The target was cytokinin riboside 5'-monophosphate phosphoribohydrolase from Cuscuta sect. Cleistogrammica, possibly a single domain of it. The site was a largely helical surface bordered by loops, and the design set against it was an 85-residue minibinder.

Target sequence: MEGTSRTLPYTIRFVGLLGRHSFGKNPKFMATVVDLGRELIRRRISLAYGGGNVGLQGAVASIVFNNGGLVRGFIPEYLATRRVYGPTYGVEHTVSSNYYQYFEMNHAVEAFIVLPGGVDTMEGLFTLISWASEGLHNRPIGLLNIDGYFNNLLKFLDDAVRQNFMASS

Starting binder sequence: RLRELFRQFLEFIREEFLEELEESDEEEAILVLERFPRIFLLFLRILFRSQSDEDLIREFRREYREFFEELWEEAERYFDRRRRQ

Modelled complex:
């Protein structure tokens, strides 16, 4: 029950992860996602993520999986058949497109955590924000704002979709 | 005000893509670039959610097109240099 319980309510048992399949240049990214993986295990929270074994997403999935946690990877067929991001930890769910990746994750999880990420992360985040603005889901979306990475994005989103970013709703 | 936010968004996406190039092969980079049109449309949907400004939207579509073409050329130059090394 300790740590960041306010961003992950006590009853949440399945979390979706958005993030890059790379490590990025800031070493604090990796250190923080390692801590996230340990916190998910401490709370016995199951993980849904974008598949593969590389980058920030892979690091979190590796920690959860190797410590006995349930992990499900949701990976588009065109990336899975190419093995672009390596083998998936846990159960791999191949989906037909990036749209269905987010759609299936949304049905599987009770909350999302967004890591620093590139273009792929922005597509997923904006898809979830768009669905929330249309009333199609109400899952909390937490941005892991490592070293201020999301400061400018949060400034942009502040007047349009703040309801889902305030983890207290 | 929307113009400033739009330019900040484009610069953010550009910086993230160029960083990803260092960790990608050419085929991976092309797959990422092919997703930009959808990201741009989602951004417009969010930005103009509560109001519509057709002239500004047209301006943003033109700026996006120029941005994307420049980014595509930059990626090609990057991989051309890598192949020569």
């Amino acid at each position: 029950m300790e740590g960041t319980s306010r961003t992950l309510p006590y009853t949440i048992r399945f979390v979706g992860l958005l993030g890059r399949h790379s490590f990025g240049k800031n070493p604090k990214f990796m250190a923080t996602v390692v801590d996230l993986g340990r916190e998910l295990i401490r709370r016995r929270i199951s993980l849904a993520y974008g598949g593969g074994n590389v980058g920030l997403q892979g690091a979190v999935a590796s920690i959860v999986f190797n410590n006995g946690g349930l992990v499900r990877g949701f990976i588009p067929e065109y990336l899975a058949t190419r093995r672009v991001y390596g083998p998936t930890y846990g159960v791999e769910h191949t989906v037909s497109s990036n749209y269905y990746q987010y759609f299936e994750m949304n049905h599987a999880v009770e909350a999302f955590i967004v890591l620093p990420g590139g273009v792929d992360t922005m597509e997923g985040l904006f898809t979830l924000i768009s669905w929330a603005s249309e009333g199609l889901h109400n899952r909390p979306i937490g941005l892991l704002n490592i070293d201020g990475y999301f400061n400018n994005l949060l400034k942009f989103l502040d007047d349009a979709v703040r309801q889902n970013f305030m983890a207290s709703s | 005000r929307l113009r400033e936010l739009f330019r900040q968004f484009l610069e953010f996406i550009r910086e993230e893509f160029l960083e990803e190039l260092e960790e990608s092969d050419e085929e991976e980079a092309i797959l990422v670039l092919e997703r930009f049109p959808r990201i741009f449309l989602l951004f417009l949907r969010i930005l103009f959610r509560s109001q519509s400004d057709e002239d500004l939207i047209r301006e943003f579509r033109r700026e996006y097109r120029e941005f994307f073409e420049e980014l595509w050329e930059e990626a090609e130059r990057y991989f051309d240099r890598r192949r020569r090394q």

The binder's first two helices lay across target residues V119, M122, F126 and F156, with charged residues such as R20, R82 and E123 nearby. All structures and binding outcomes described here were computed predictions, not measurements.

## Candidate 1: F12->I

Binder F12, in the first helix, rested against target M122 and Y149. The predicted effect of replacing it with isoleucine was positive, and this candidate became the current lead. I12 faced target N152, L153 and F156 instead, while binder F9 reached F156 and Q8 gained a hydrogen bond to D159. The smaller, branched side chain probably let the helix settle against this patch, although a salt bridge between binder E16 and target R20 was lost.

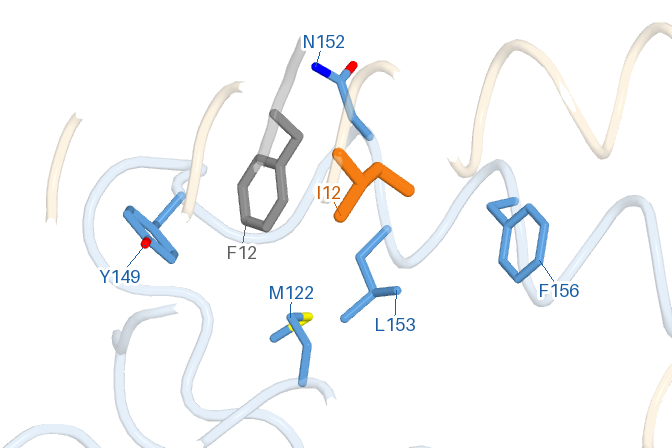
F12->I is shown with target M122, Y149, N152, L153 and F156, with the old side chain gray, the new one orange and target residues blue. Here and below, any dashes link polar atoms that lie close in one sampled model; the text goes by what most predictions agree on, which may be fewer bonds.

## Candidate 2: L2->V

Near the start of the first helix, binder L2 only grazed target Q163. Valine was disfavored by the calculation, and the lead stood. V2 met target F165, but binder I46 lost contact with F126. Valine's weaker preference for helices may have outweighed the new contact.

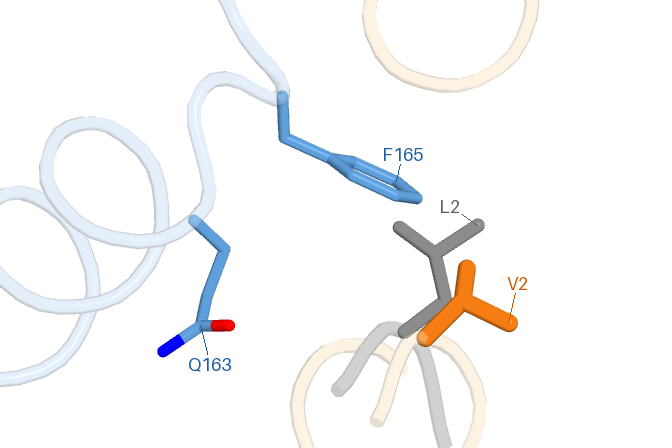
L2->V is shown with target Q163 and F165.

## Candidate 3: E4->R + R35->T

Binder E4 had no lasting contact with the target, while R35, in the second helix, lay against target E123 and formed a salt bridge with it. The predicted effect was strongly negative, so neither substitution was kept. R4 found no partner, and T35 only brushed target V119, D120 and E123. Losing the salt bridge was a plausible cost, but this candidate alone could not separate the two changes.

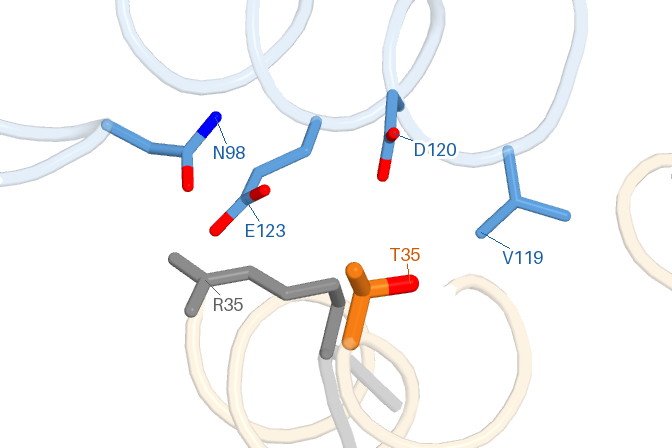
R35->T is shown with target N98, V119, D120 and E123.

## Candidate 4: R1->G + E11->D

Binder R1, at the chain's tip, made a backbone hydrogen bond to target Q163, and E11 had no regular partner on the target. The calculation favored the pair, and both were carried forward in the current lead. G1 sat loosely by target Q163 and F165, and D11 stayed off the interface. The contacts did not explain the gain, and neither substitution could be credited alone.

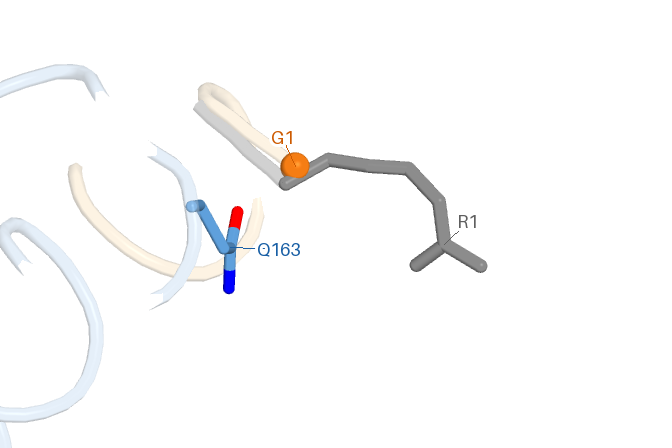
R1->G is shown with target Q163.

## Candidate 5: F36->M

In the second helix, binder F36 leaned on target V119. Methionine had a negative predicted effect and was dropped. M36 still reached V119, but contacts from binder R38 to target E123 and from I46 to F126 fell away. The rigid ring may have positioned the helix better than a flexible chain could.

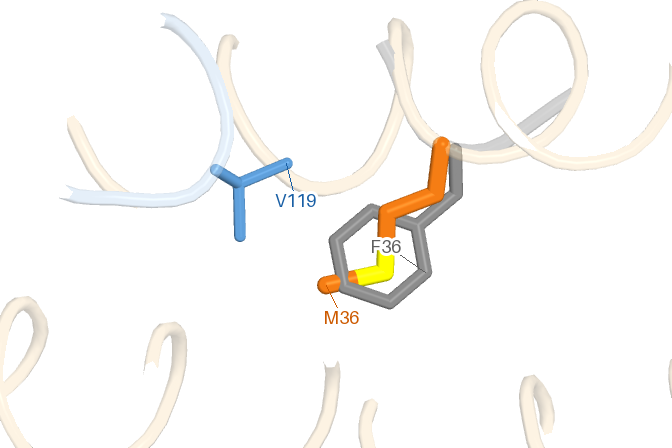
F36->M is shown with target V119.

## Candidate 6: Q8->T

Binder Q8, in the first helix, lay against target F156 and hydrogen-bonded to D159. The calculation strongly disfavored threonine, leaving the lead unchanged. T8 held neither contact. It was probably too short to cover the aromatic ring and bring a polar group to the carboxylate.

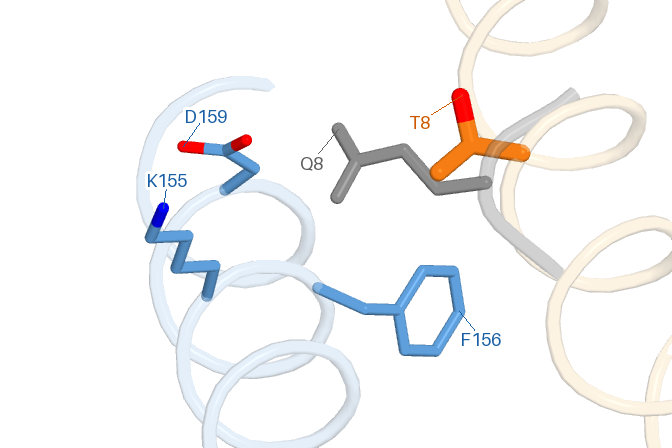
Q8->T is shown with target K155, F156 and D159.

## Candidate 7: R35->T

This candidate changed only binder R35, the salt-bridge partner of target E123. The predicted effect was negative, and arginine stayed. T35 made only glancing contact with target V119, D120 and E123, and a new salt bridge from binder R45 to target E134 did not compensate. This acidic spot appeared to need a long, positively charged side chain.

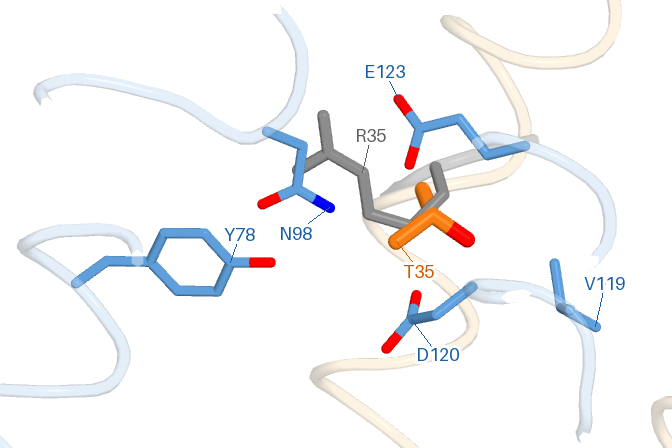
R35->T is shown with target Y78, N98, V119, D120 and E123.

## Candidate 8: L42->P + R49->Q

Binder L42 sat against target F126 and T127. R49, in the loop after the second helix, touched target S133 and hydrogen-bonded to its backbone. The pair was disfavored by the calculation and set aside. P42 merely skimmed target S130, Q49 lost hold of S133, and binder R38 lost its salt bridge to E123. Proline may have distorted the helix, though either substitution could have contributed.

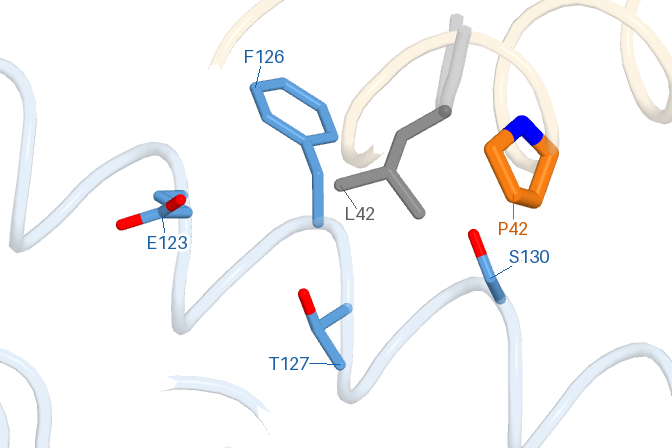
L42->P is shown with target E123, F126, T127 and S130.

## Candidate 9: L5->M

Binder L5, in the first helix, nestled among target F156, D159, A160 and F165. With methionine the predicted effect was negative, so leucine remained. M5 lost F165 while keeping the other contacts, suggesting that leucine's branched end filled this mostly nonpolar corner better.

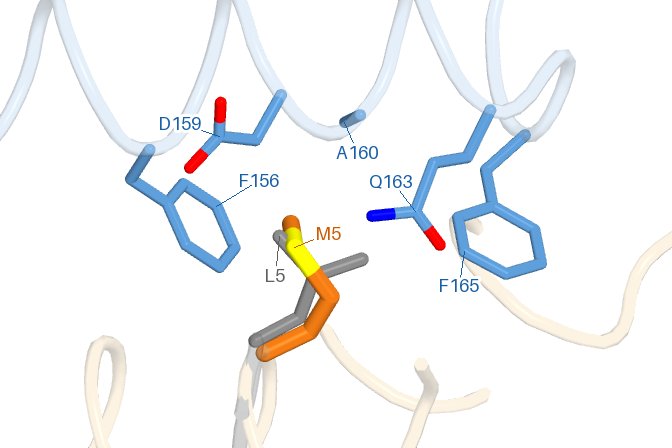
L5->M is shown with target F156, D159, A160, Q163 and F165.

## Candidate 10: F43->I

From the second helix, binder F43 touched target F156. The calculation was essentially indifferent to isoleucine, and the lead kept phenylalanine. I43 also reached F156, so a sizeable hydrophobic side chain seemed sufficient here, even without a ring.

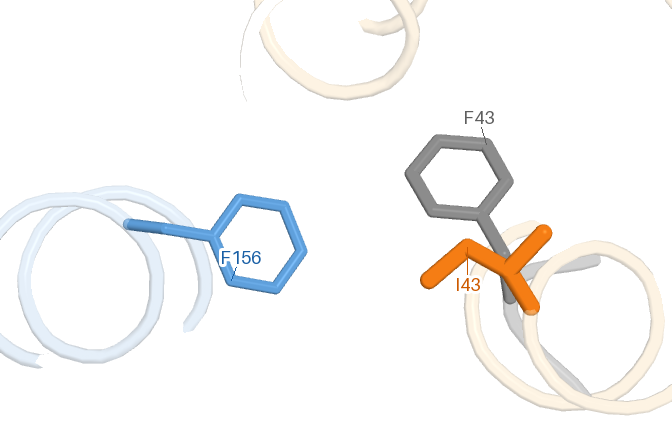
F43->I is shown with target F156.

## Candidate 11: L42->G

Here binder L42, which covered target F126 and T127, was replaced on its own. Glycine was disfavored by the calculation and was not retained. G42 made no lasting contact and the binder shifted, with L2 moving onto target F156, D159 and A160 as L5 and Q8 lost some of their contacts. Removing the side chain probably took away an anchor and also loosened the helix.

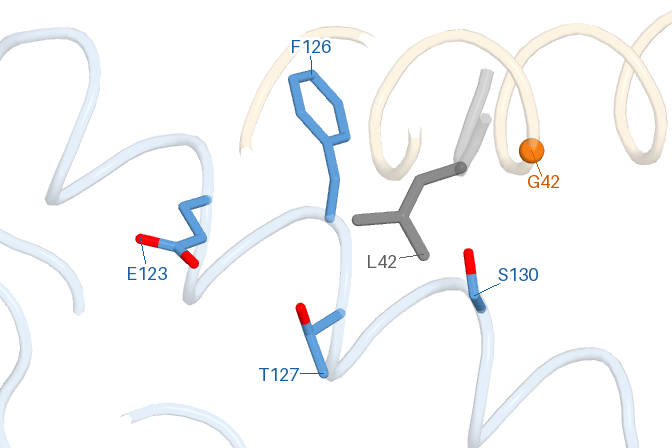
L42->G is shown with target E123, F126, T127 and S130.

## Candidate 12: E23->S + L42->I

Binder E23, late in the first helix, formed a salt bridge with target R20 and hydrogen bonds with S22 and the G24 backbone. L42 rested on target F126 and T127. Together the substitutions had a negative predicted effect, and the lead stood. S23 was left with a faint contact to R20, whereas I42 kept both neighbors. The lost polar network was the more visible cost, but isoleucine's share was unresolved.

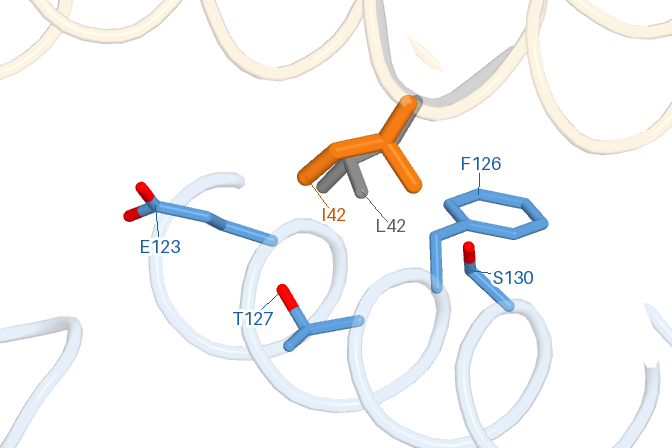
L42->I is shown with target E123, F126, T127 and S130.

## Candidate 13: Q8->R

Arginine replaced binder Q8, which spanned target F156 and D159. The predicted effect was strongly negative, and glutamine was retained. R8 still touched F156 and formed a salt bridge with D159, yet binder L5 lost D159 and I12 lost N152. The larger side chain may have disturbed its neighbors. Taken with threonine, this suggested that a close fit mattered more here than an opposite charge.

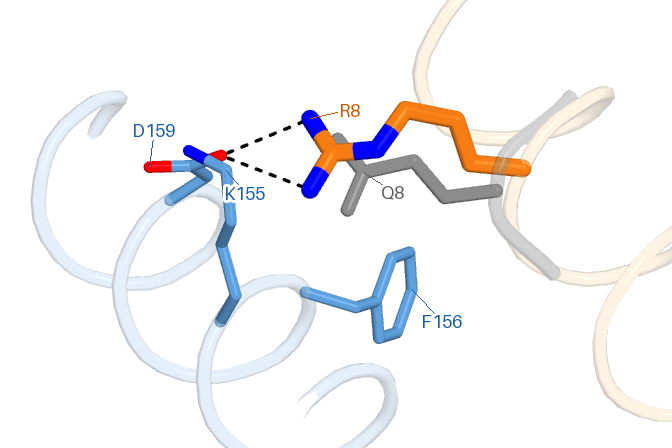
Q8->R is shown with target K155, F156 and D159.

## Candidate 14: E16->V

Binder E16, in the first helix, contacted target G118 and Y149 and hydrogen-bonded to the tyrosine. Valine was favored by the calculation, making this the current lead. V16 gave up Y149 and settled against G118 and V119, while binder R45 gained a salt bridge to target E134. A compact nonpolar group probably suited this spot better than a carboxylate, which is costly to strip of water.

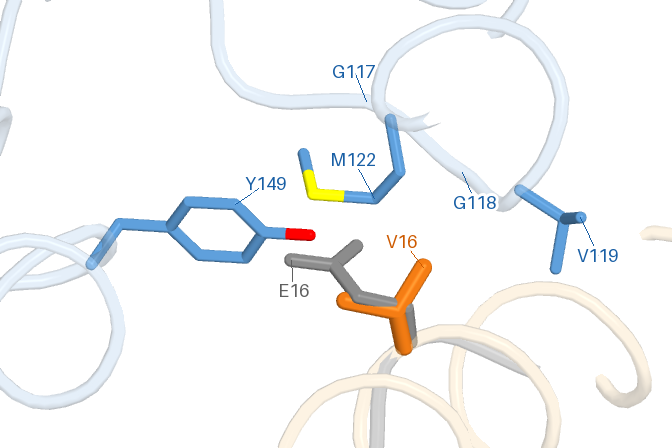
E16->V is shown with target G117, G118, V119, M122 and Y149.

## Candidate 15: Q8->L + L42->P

In the current lead, binder Q8 still engaged target F156 and D159, and L42 touched E123, F126 and T127. The calculation strongly disfavored this combination, and it was discarded. L8 kept F156 but could not hydrogen-bond to D159. P42 lost E123, and binder R45 lost its hydrogen bond to target S130. A missing polar contact and a strained helix may both have contributed.

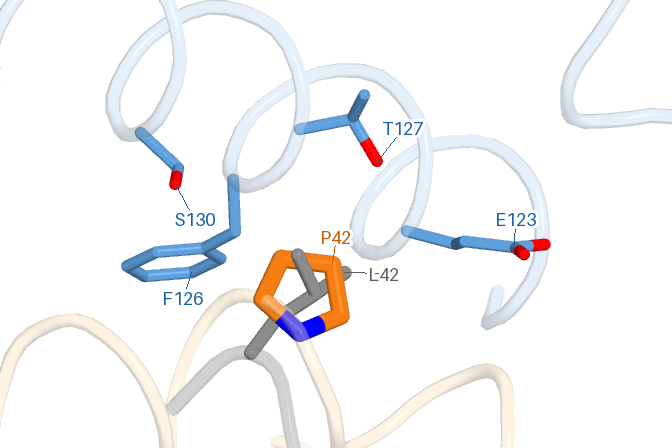
L42->P is shown with target E123, F126, T127 and S130.

## Candidate 16: R35->T

By this stage binder R35 hydrogen-bonded to target N98 as well as pairing with E123. The predicted effect of threonine was negative, so the lead was unchanged. T35 made neither interaction, and farther along the binder, contacts from R45 to target S130 and from R49 to S133 weakened. Arginine's reach and charge again seemed to matter.

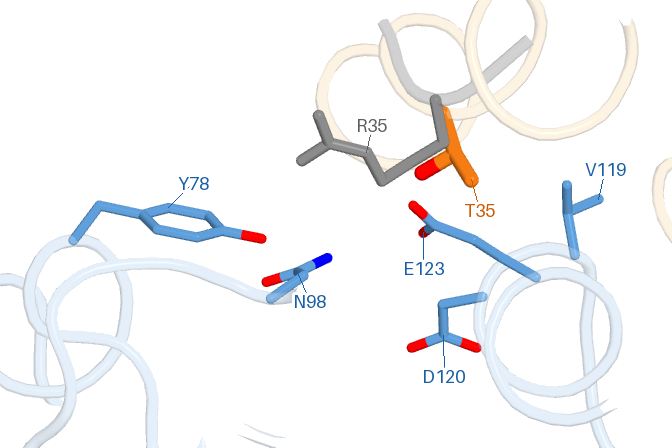
R35->T is shown with target Y78, N98, V119, D120 and E123.

## Candidate 17: E4->R + R35->T

Binder E4 still had no consistent target contact, while R35 held target N98 and E123. This pair was strongly disfavored by the calculation and was not adopted. R4 grazed target Q163, T35 lost its polar interactions, and binder G1 lost a backbone hydrogen bond to Q163. Since R35->T alone had cost less in the same lead, E4->R apparently added to the penalty, perhaps through charge repulsion at the arginine-rich start of the helix.

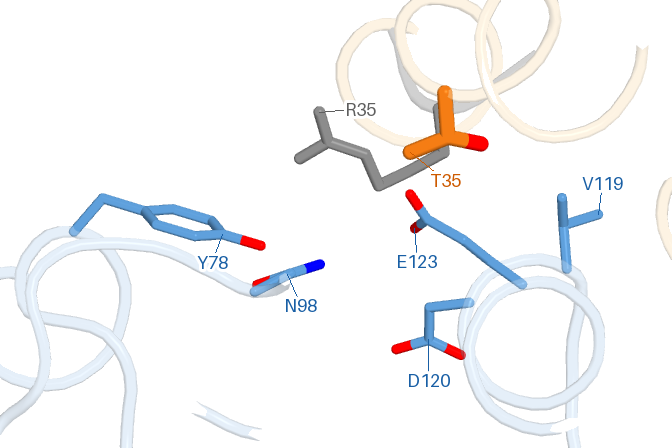
R35->T is shown with target Y78, N98, V119, D120 and E123.

## Candidate 18: L2->V + L42->P

Binder L2 now lay against target F165, and L42 against E123, F126 and T127. The predicted effect was strongly negative, and neither change was kept. V2 retained F165, but P42 lost E123, and binder R45 let go of target S130 and E134. Proline may have bent the second helix, although valine had been disfavored alone and could have shared the cost.

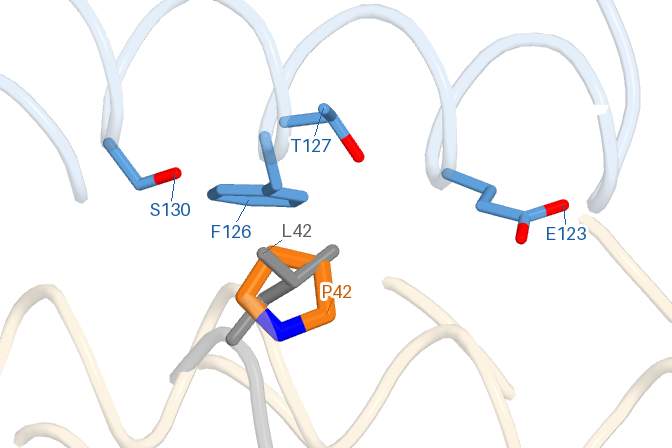
L42->P is shown with target E123, F126, T127 and S130.

## The final design and what the target wanted

Candidate 14 was the best overall, carrying R1->G + E11->D + F12->I + E16->V. The calculation strongly favored it over the starting design and modelled its interface with confidence.

Final binder sequence: GLRELFRQFLDIIREVFLEELEESDEEEAILVLERFPRIFLLFLRILFRSQSDEDLIREFRREYREFFEELWEEAERYFDRRRRQ

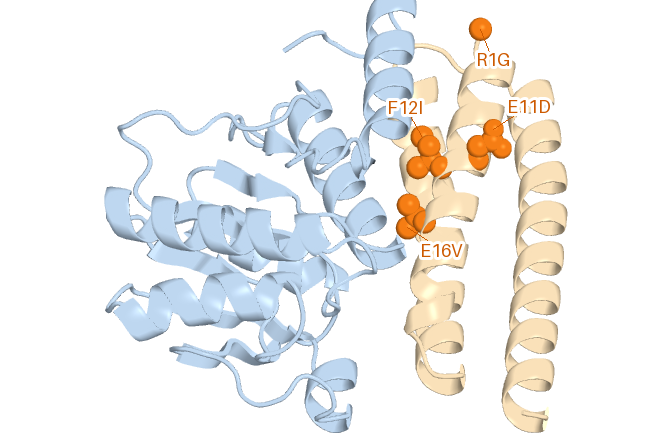
The whole final complex is shown with the target pale blue, the binder pale orange and side chains that differ from the start as orange spheres.

The predictions favored a nonpolar core with closely fitted side chains. On the binder's first helix, that meant leucine at 5 against target F156 and F165, isoleucine at 12 against L153 and F156, and valine at 16 against G118 and V119. On the second, it meant phenylalanine at 36 against V119 and leucine at 42 over F126 and T127. Position 43 accepted either phenylalanine or isoleucine.

Around that core, the predictions favored glutamine at binder position 8 for target D159 and arginine at 35 for N98 and E123. Binder E23, R38, R45 and R49 also made polar contacts, with target R20, E123, E134 and S133 respectively, but none was tested alone.

The calculation argued against threonine or arginine at binder position 8, threonine at 35, methionine at 5 or 36, valine at 2 and glycine at 42. Arginine at 4 and proline at 42 also looked best avoided, though both appeared only alongside other substitutions.